Interviewer: The target is the methylated-DNA-[protein]-cysteine S-methyltransferase DNA binding domain-containing protein from the Microgenomates group.

Target sequence: MTLQEKVYQVVGQVPKGKVTTYGDIGLLIGSKAYRQIGQILHKNKNSQKVPCHRVVFKDGSLSENFGMGGREKQRDKLQTEGVTFINGKVDLAKHLNLVS

Starting minibinder: QKKISEIMSPEDQEKFKAFLKEVEKDDGDDVEEKLISFLKKSNSSNYEEILKLVKERGGANEFIDDAMDELMPEDGFY

In silico complex, binder last:
Amino acid sequence: MTLQEKVYQVVGQVPKGKVTTYGDIGLLIGSKAYRQIGQILHKNKNSQKVPCHRVVFKDGSLSENFGMGGREKQRDKLQTEGVTFINGKVDLAKHLNLVS
Amino acid sequence: QKKISEIMSPEDQEKFKAFLKEVEKDDGDDVEEKLISFLKKSNSSNYEEILKLVKERGGANEFIDDAMDELMPEDGFY
């Protein structure tokens, strides 16, 4: 499988109301190419199948250049899904998707 | 082939780590410009060799991924 296919497969499993991190994606697919992972998600053309808005940084902060209308759009999508925020960052204690 | 730690002095590596932390959350289109600016300001005779590595790795994002893996393997904001 290509790097892109692995990334899409992992992100496609993140349920509504949860988030994952670039680091956890990397762990699951065996890659530390986190910036390349971000580029793949930025170019995603099917947000319904690959919910790239559910990918955040390790501290819960959002991407500045989220490809579907920036950080505000990513926040709006997450909030609509029931994700809560503390000081502008996702409340990871409640919303981090478990890696198992 | 060449590791970044083999072409940067220890002092330049510490400055480069600080740069890497600063751009870690920066997924914007200007990261290559920031990298070039950092390299020009560093007191380093290896500027052209690093630019060659950037091109060989496929671009600034790829180079920075490799640099973070080499110099900061267990740390990061990802």

All structures and binding effects here are computed predictions, not measurements.

What does the binder swap D69N do?

Designer: Predicted affinity is essentially unchanged. This helix 4 position trades a salt bridge with target K32 for a hydrogen bond to that residue's backbone, apparently an even exchange. The starting design remains the incumbent.

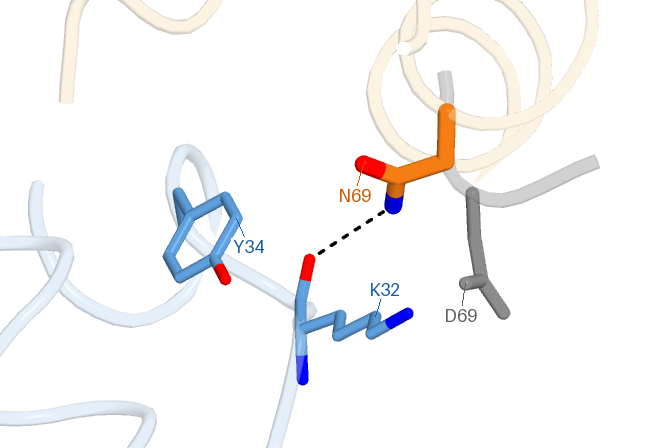
D69N beside target K32 and Y34, with the old side chain gray, the new one orange and target residues blue. Each close-up shows one of several predicted models, with close polar atoms joined by dashes; only those that persist from model to model count as bonds in the text.

Interviewer: How about V31M with E62D?

Designer: Predicted affinity decreases. In the incumbent, V31 in helix 2 grazes target R35, and E62 in helix 4 rests against target Q36. The variant cannot be placed reliably, and neither swap can be blamed alone.

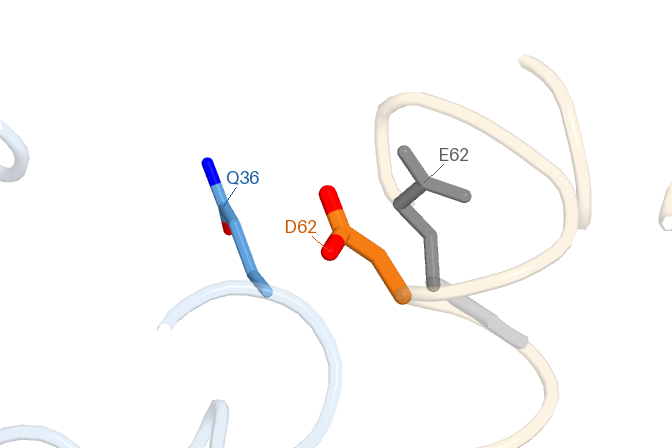
E62D beside target Q36.

Interviewer: And N61T with P73Q?

Designer: The pair is predicted to diminish binding. N61 in helix 4 packs against and hydrogen-bonds to target R35, while loop residue P73 only brushes target K32. Threonine may fall short of the arginine, but the variant's pose is uncertain and either swap could matter.

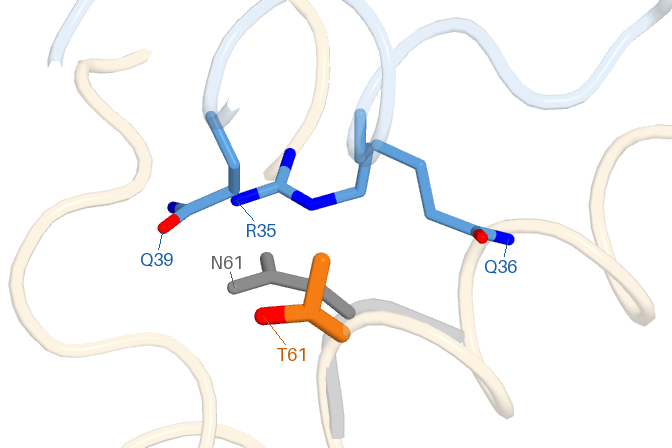
N61T laid onto the incumbent's pose, with target R35, Q36 and Q39.

Interviewer: What happens with D27F?

Designer: Predicted affinity increases. The loop aspartate hydrogen-bonds to target S63 and the N65 backbone, whereas phenylalanine nestles against target Y22, R35, G38 and F57. Burying a ring among aromatics and an arginine probably outweighs the lost polar bonds. This variant becomes the incumbent.

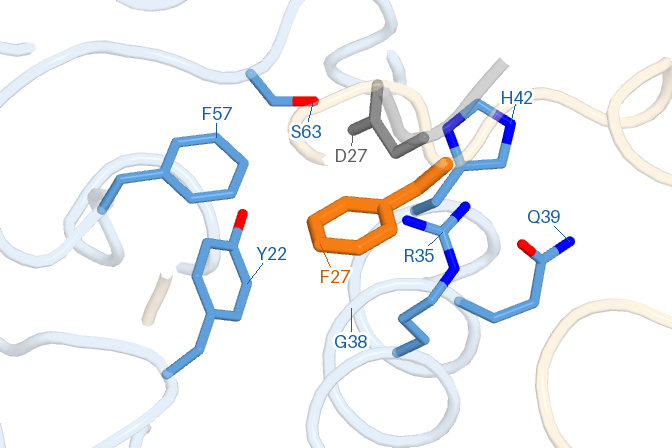
D27F with target Y22, R35, G38, F57 and S63.

Interviewer: What about K25E with E62K?

Designer: Predicted affinity holds about level, so neither is kept. Loop position 25 still leans on target F57, but loses its D59 salt bridge and its hydrogen bonds to S61 and E64, and puts a like charge near E64. Position 62 still meets target Q36. New contacts from binder F77 and Y78 may compensate.

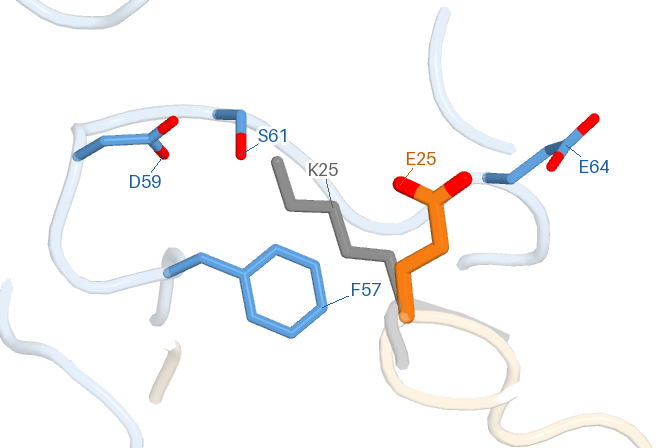
K25E with target F57, D59, S61 and E64.

Interviewer: How does D65Y fare?

Designer: It is predicted to diminish binding. From helix 4, D65 hydrogen-bonds to the backbone of target Y34, R35 and Q36, plausibly capping the start of a helix, where exposed amides favor a carboxylate. Tyrosine still lies against Y34 and R35 but loses those bonds. Binder K25 also loses its salt bridge.

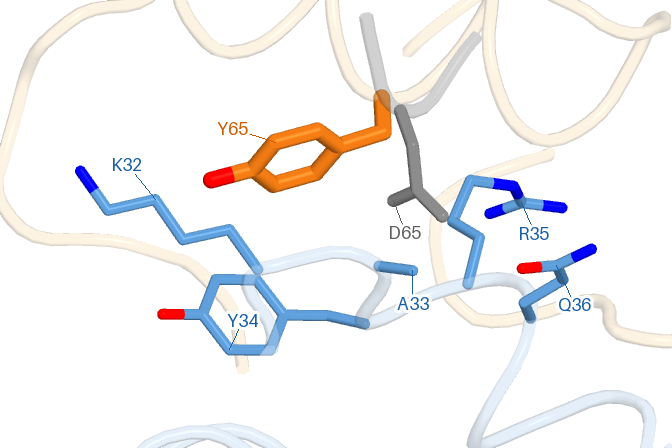
D65Y with target Y34, R35 and Q36.

Interviewer: And F27R?

Designer: Predicted affinity decreases sharply, and no reliable pose emerges. The swap removes the ring that sits against target Y22 and F57, and probably brings an unwelcome positive charge near target R35.

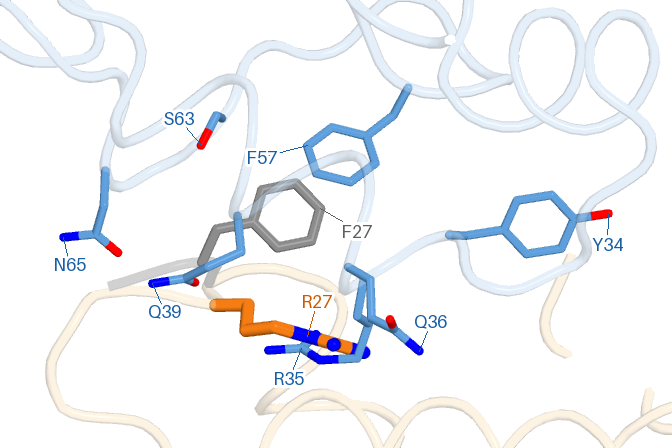
F27R laid onto the incumbent's pose, with target R35 and F57.

Interviewer: What do E24D and Y78D do together?

Designer: They are predicted to diminish binding. Position 24 in helix 1 goes from skimming target R35 and F57 to a backbone hydrogen bond with R35. The binder's terminal Y78 packs against target Y22, Y34 and F57, whereas aspartate meets target G23 and K58, close to the target's own D24. Lost aromatic packing and charge repulsion are plausible causes, though neither swap is isolated.

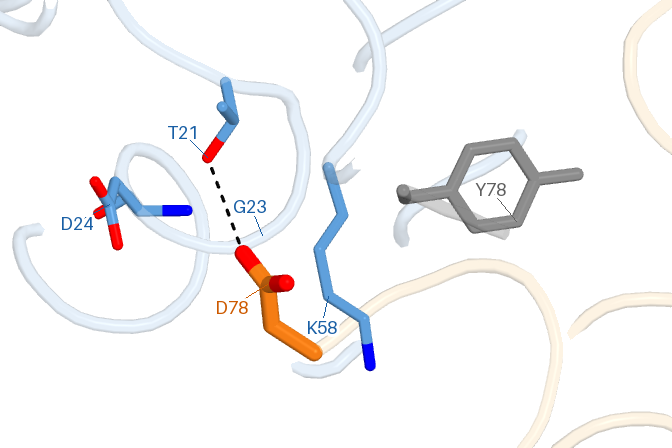
Y78D with target G23, D24 and K58, the old binder laid onto the new pose.

Interviewer: What about D65L?

Designer: There is a large decrease in predicted affinity, with no dependable pose. Leucine, like tyrosine, lacks the carboxylate that engages the target backbone, which suggests that packing alone is insufficient here.

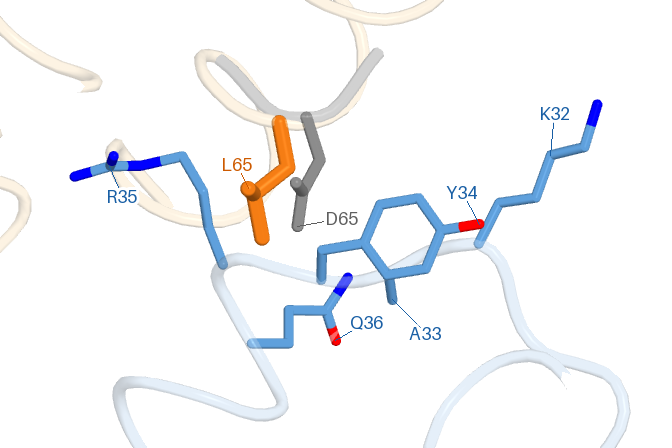
D65L laid onto the incumbent's pose, with target Y34, R35 and Q36.

Interviewer: How about V23I with D69N?

Designer: This pair is predicted to boost binding, and both swaps carry forward. Position 23 in helix 1 keeps its backbone hydrogen bond to target R35, while position 69 again trades its salt bridge for a bond to the target K32 backbone. D69N alone is neutral in the starting design, hinting that the larger isoleucine helps, though the contacts don't show how.

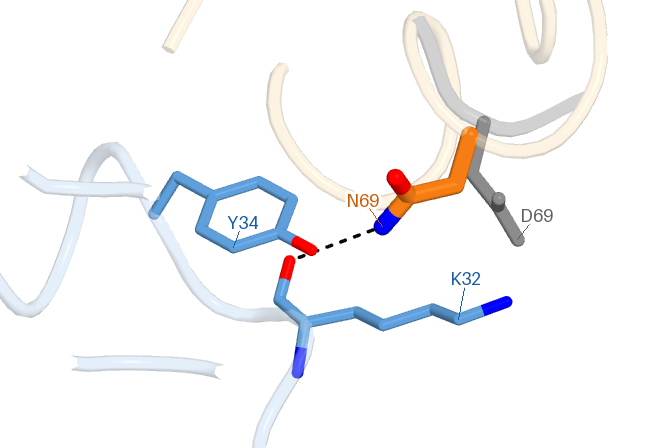
D69N beside target K32 and Y34.

Interviewer: What does F77E do?

Designer: Predicted affinity decreases steeply, and the binder's placement becomes uncertain. F77, in the tail loop, has only glancing contact with target F57 and K58, so lost packing explains little. Repulsion from target D59 is one possibility.

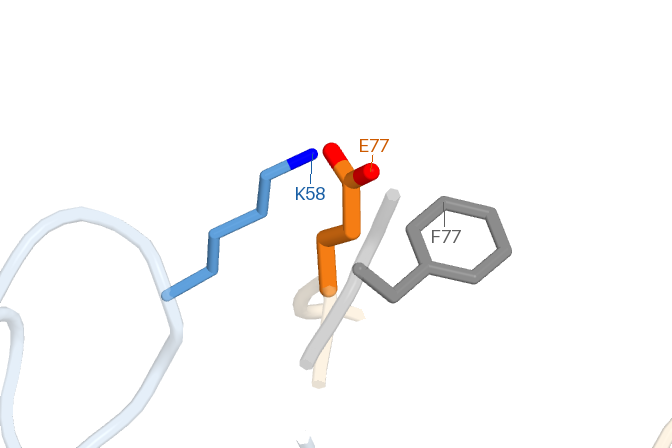
F77E beside target K58.

Interviewer: And F77Q?

Designer: Predicted affinity increases, making this the incumbent. Q77 forms a backbone-to-backbone hydrogen bond with target K58, although binder Y78 loses its packing against target R35. Glutamine is nearly glutamate's shape, so the contrast suggests that this position accepts polarity but not negative charge.

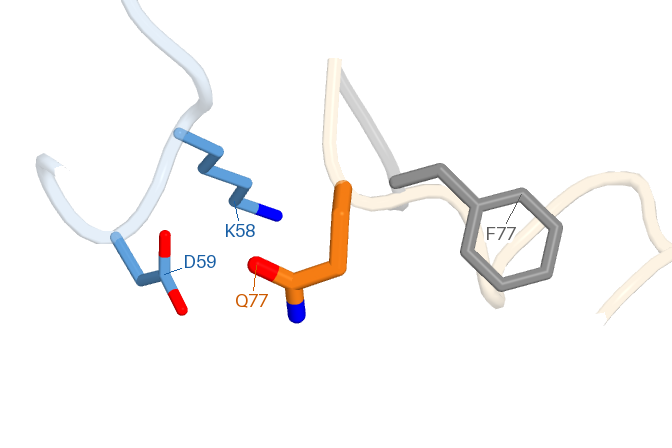
F77Q beside target K58 and D59.

Interviewer: What happens with the reversal N69D?

Designer: Predicted affinity hardly moves, so N69 stays. Aspartate gives up the bond to the target K32 backbone and retains only faint contact. That further points to V23I as the useful half of the earlier pair.

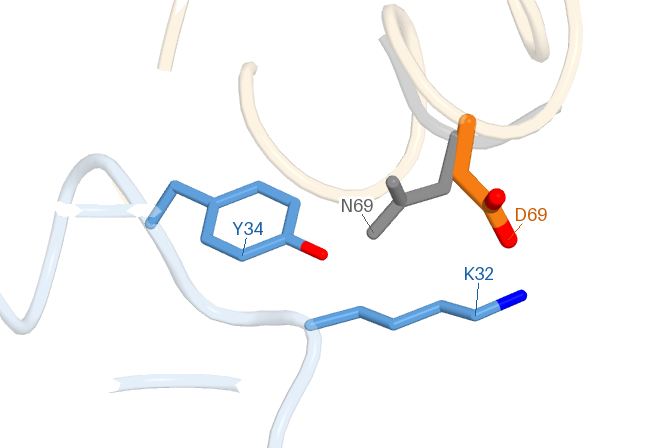
N69D beside target K32 and Y34.

Interviewer: How do F27K and Y78E fare together?

Designer: They are predicted to diminish binding greatly, leaving no trustworthy pose. Both original rings rest on target Y22 and F57, with F27 also reaching target R35 and G38, and Y78 reaching target Y34. Charged replacements probably suit this aromatic patch poorly, though their effects cannot be separated.

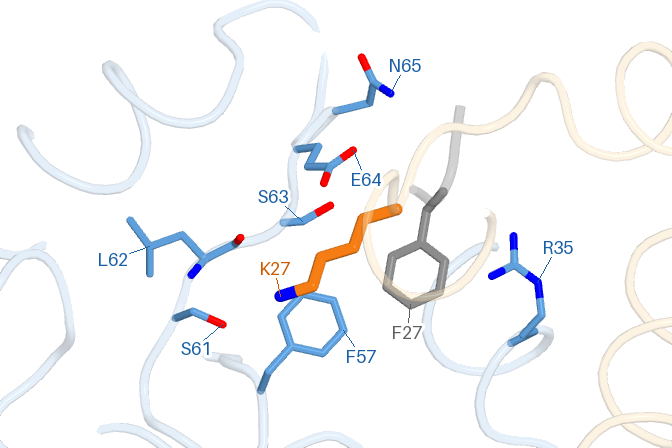
F27K laid onto the incumbent's pose, with target R35, F57 and S63.

Interviewer: What about D29S?

Designer: Predicted affinity decreases by a wide margin, and the pose is unresolved. Loop residue D29 merely skirts target Q39, H42 and K43, so direct contacts don't account for it. Longer-range attraction to that basic patch may matter.

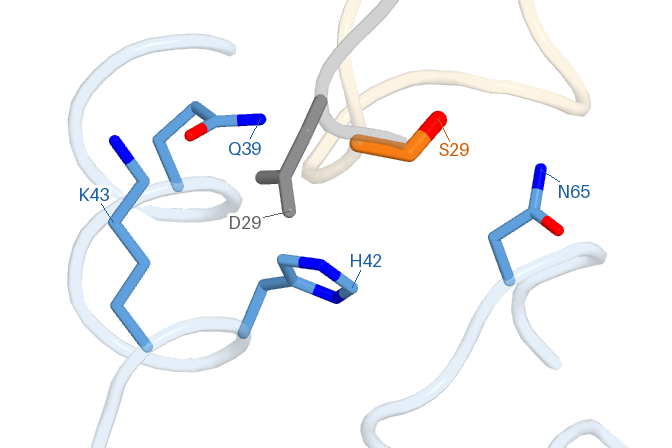
D29S laid onto the incumbent's pose, with target Q39, H42 and K43.

Interviewer: And G76F?

Designer: It is predicted to boost binding and is kept. The tail glycine grazes target K58, while phenylalanine makes no consistent target contact. However, neighboring Q77 gains a hydrogen bond to the target D59 backbone, so replacing a flexible glycine may steady the tail.

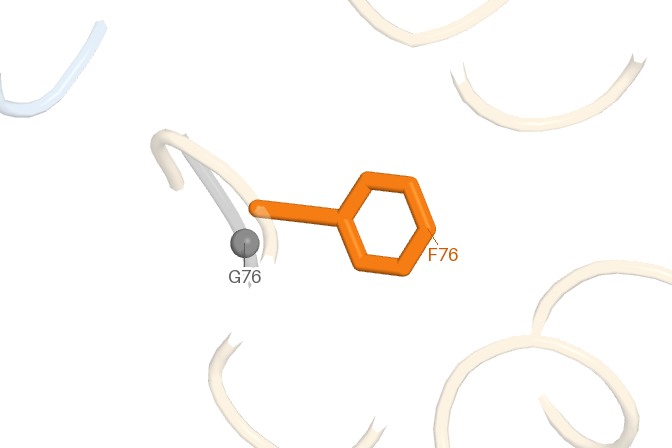
G76F, with no target residue close enough to be drawn.

Interviewer: Which variant ranks highest overall?

Designer: The one carrying V23I, D27F, D69N, G76F and F77Q. Its predicted affinity is far above the starting design's, and its interface is modelled with confidence.

Final sequence: QKKISEIMSPEDQEKFKAFLKEIEKDFGDDVEEKLISFLKKSNSSNYEEILKLVKERGGANEFIDDAMNELMPEDFQY

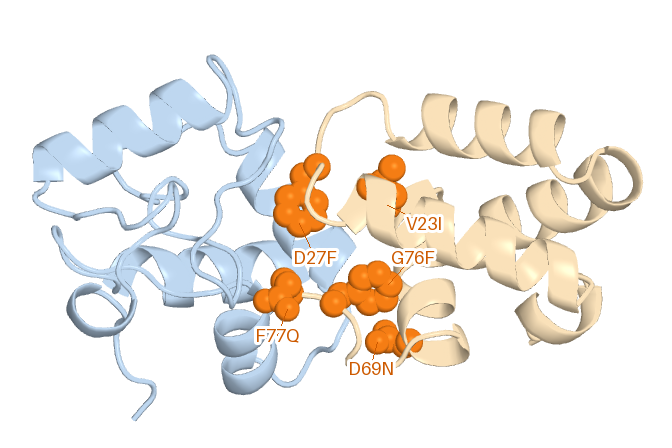
The final complex, with the target pale blue, the binder pale orange and side chains that differ from the start as orange spheres.

Interviewer: What does this target want from a binder?

Designer: The predictions favor aromatic rings at binder positions 27 and 78, covering the target's Y22, Y34 and F57 patch, and aspartate at 65, bonding to the target backbone from Y34 to Q36. They favor surrounding target R35 with binder I23, D26, F27, N61, I64, D65 and M68. They also favor keeping D29, which hydrogen-bonds to target H42 in the final model, and a tail with F76 and a neutral Q77, the latter lying along target K58 and D59.

Position 69 accepts aspartate or asparagine, and the paired charge reversals at 25 and 62 are tolerated. The predictions disfavor charge at 27, bulky or hydrophobic replacements at 65, serine at 29, and acidic side chains at 77 and probably 78.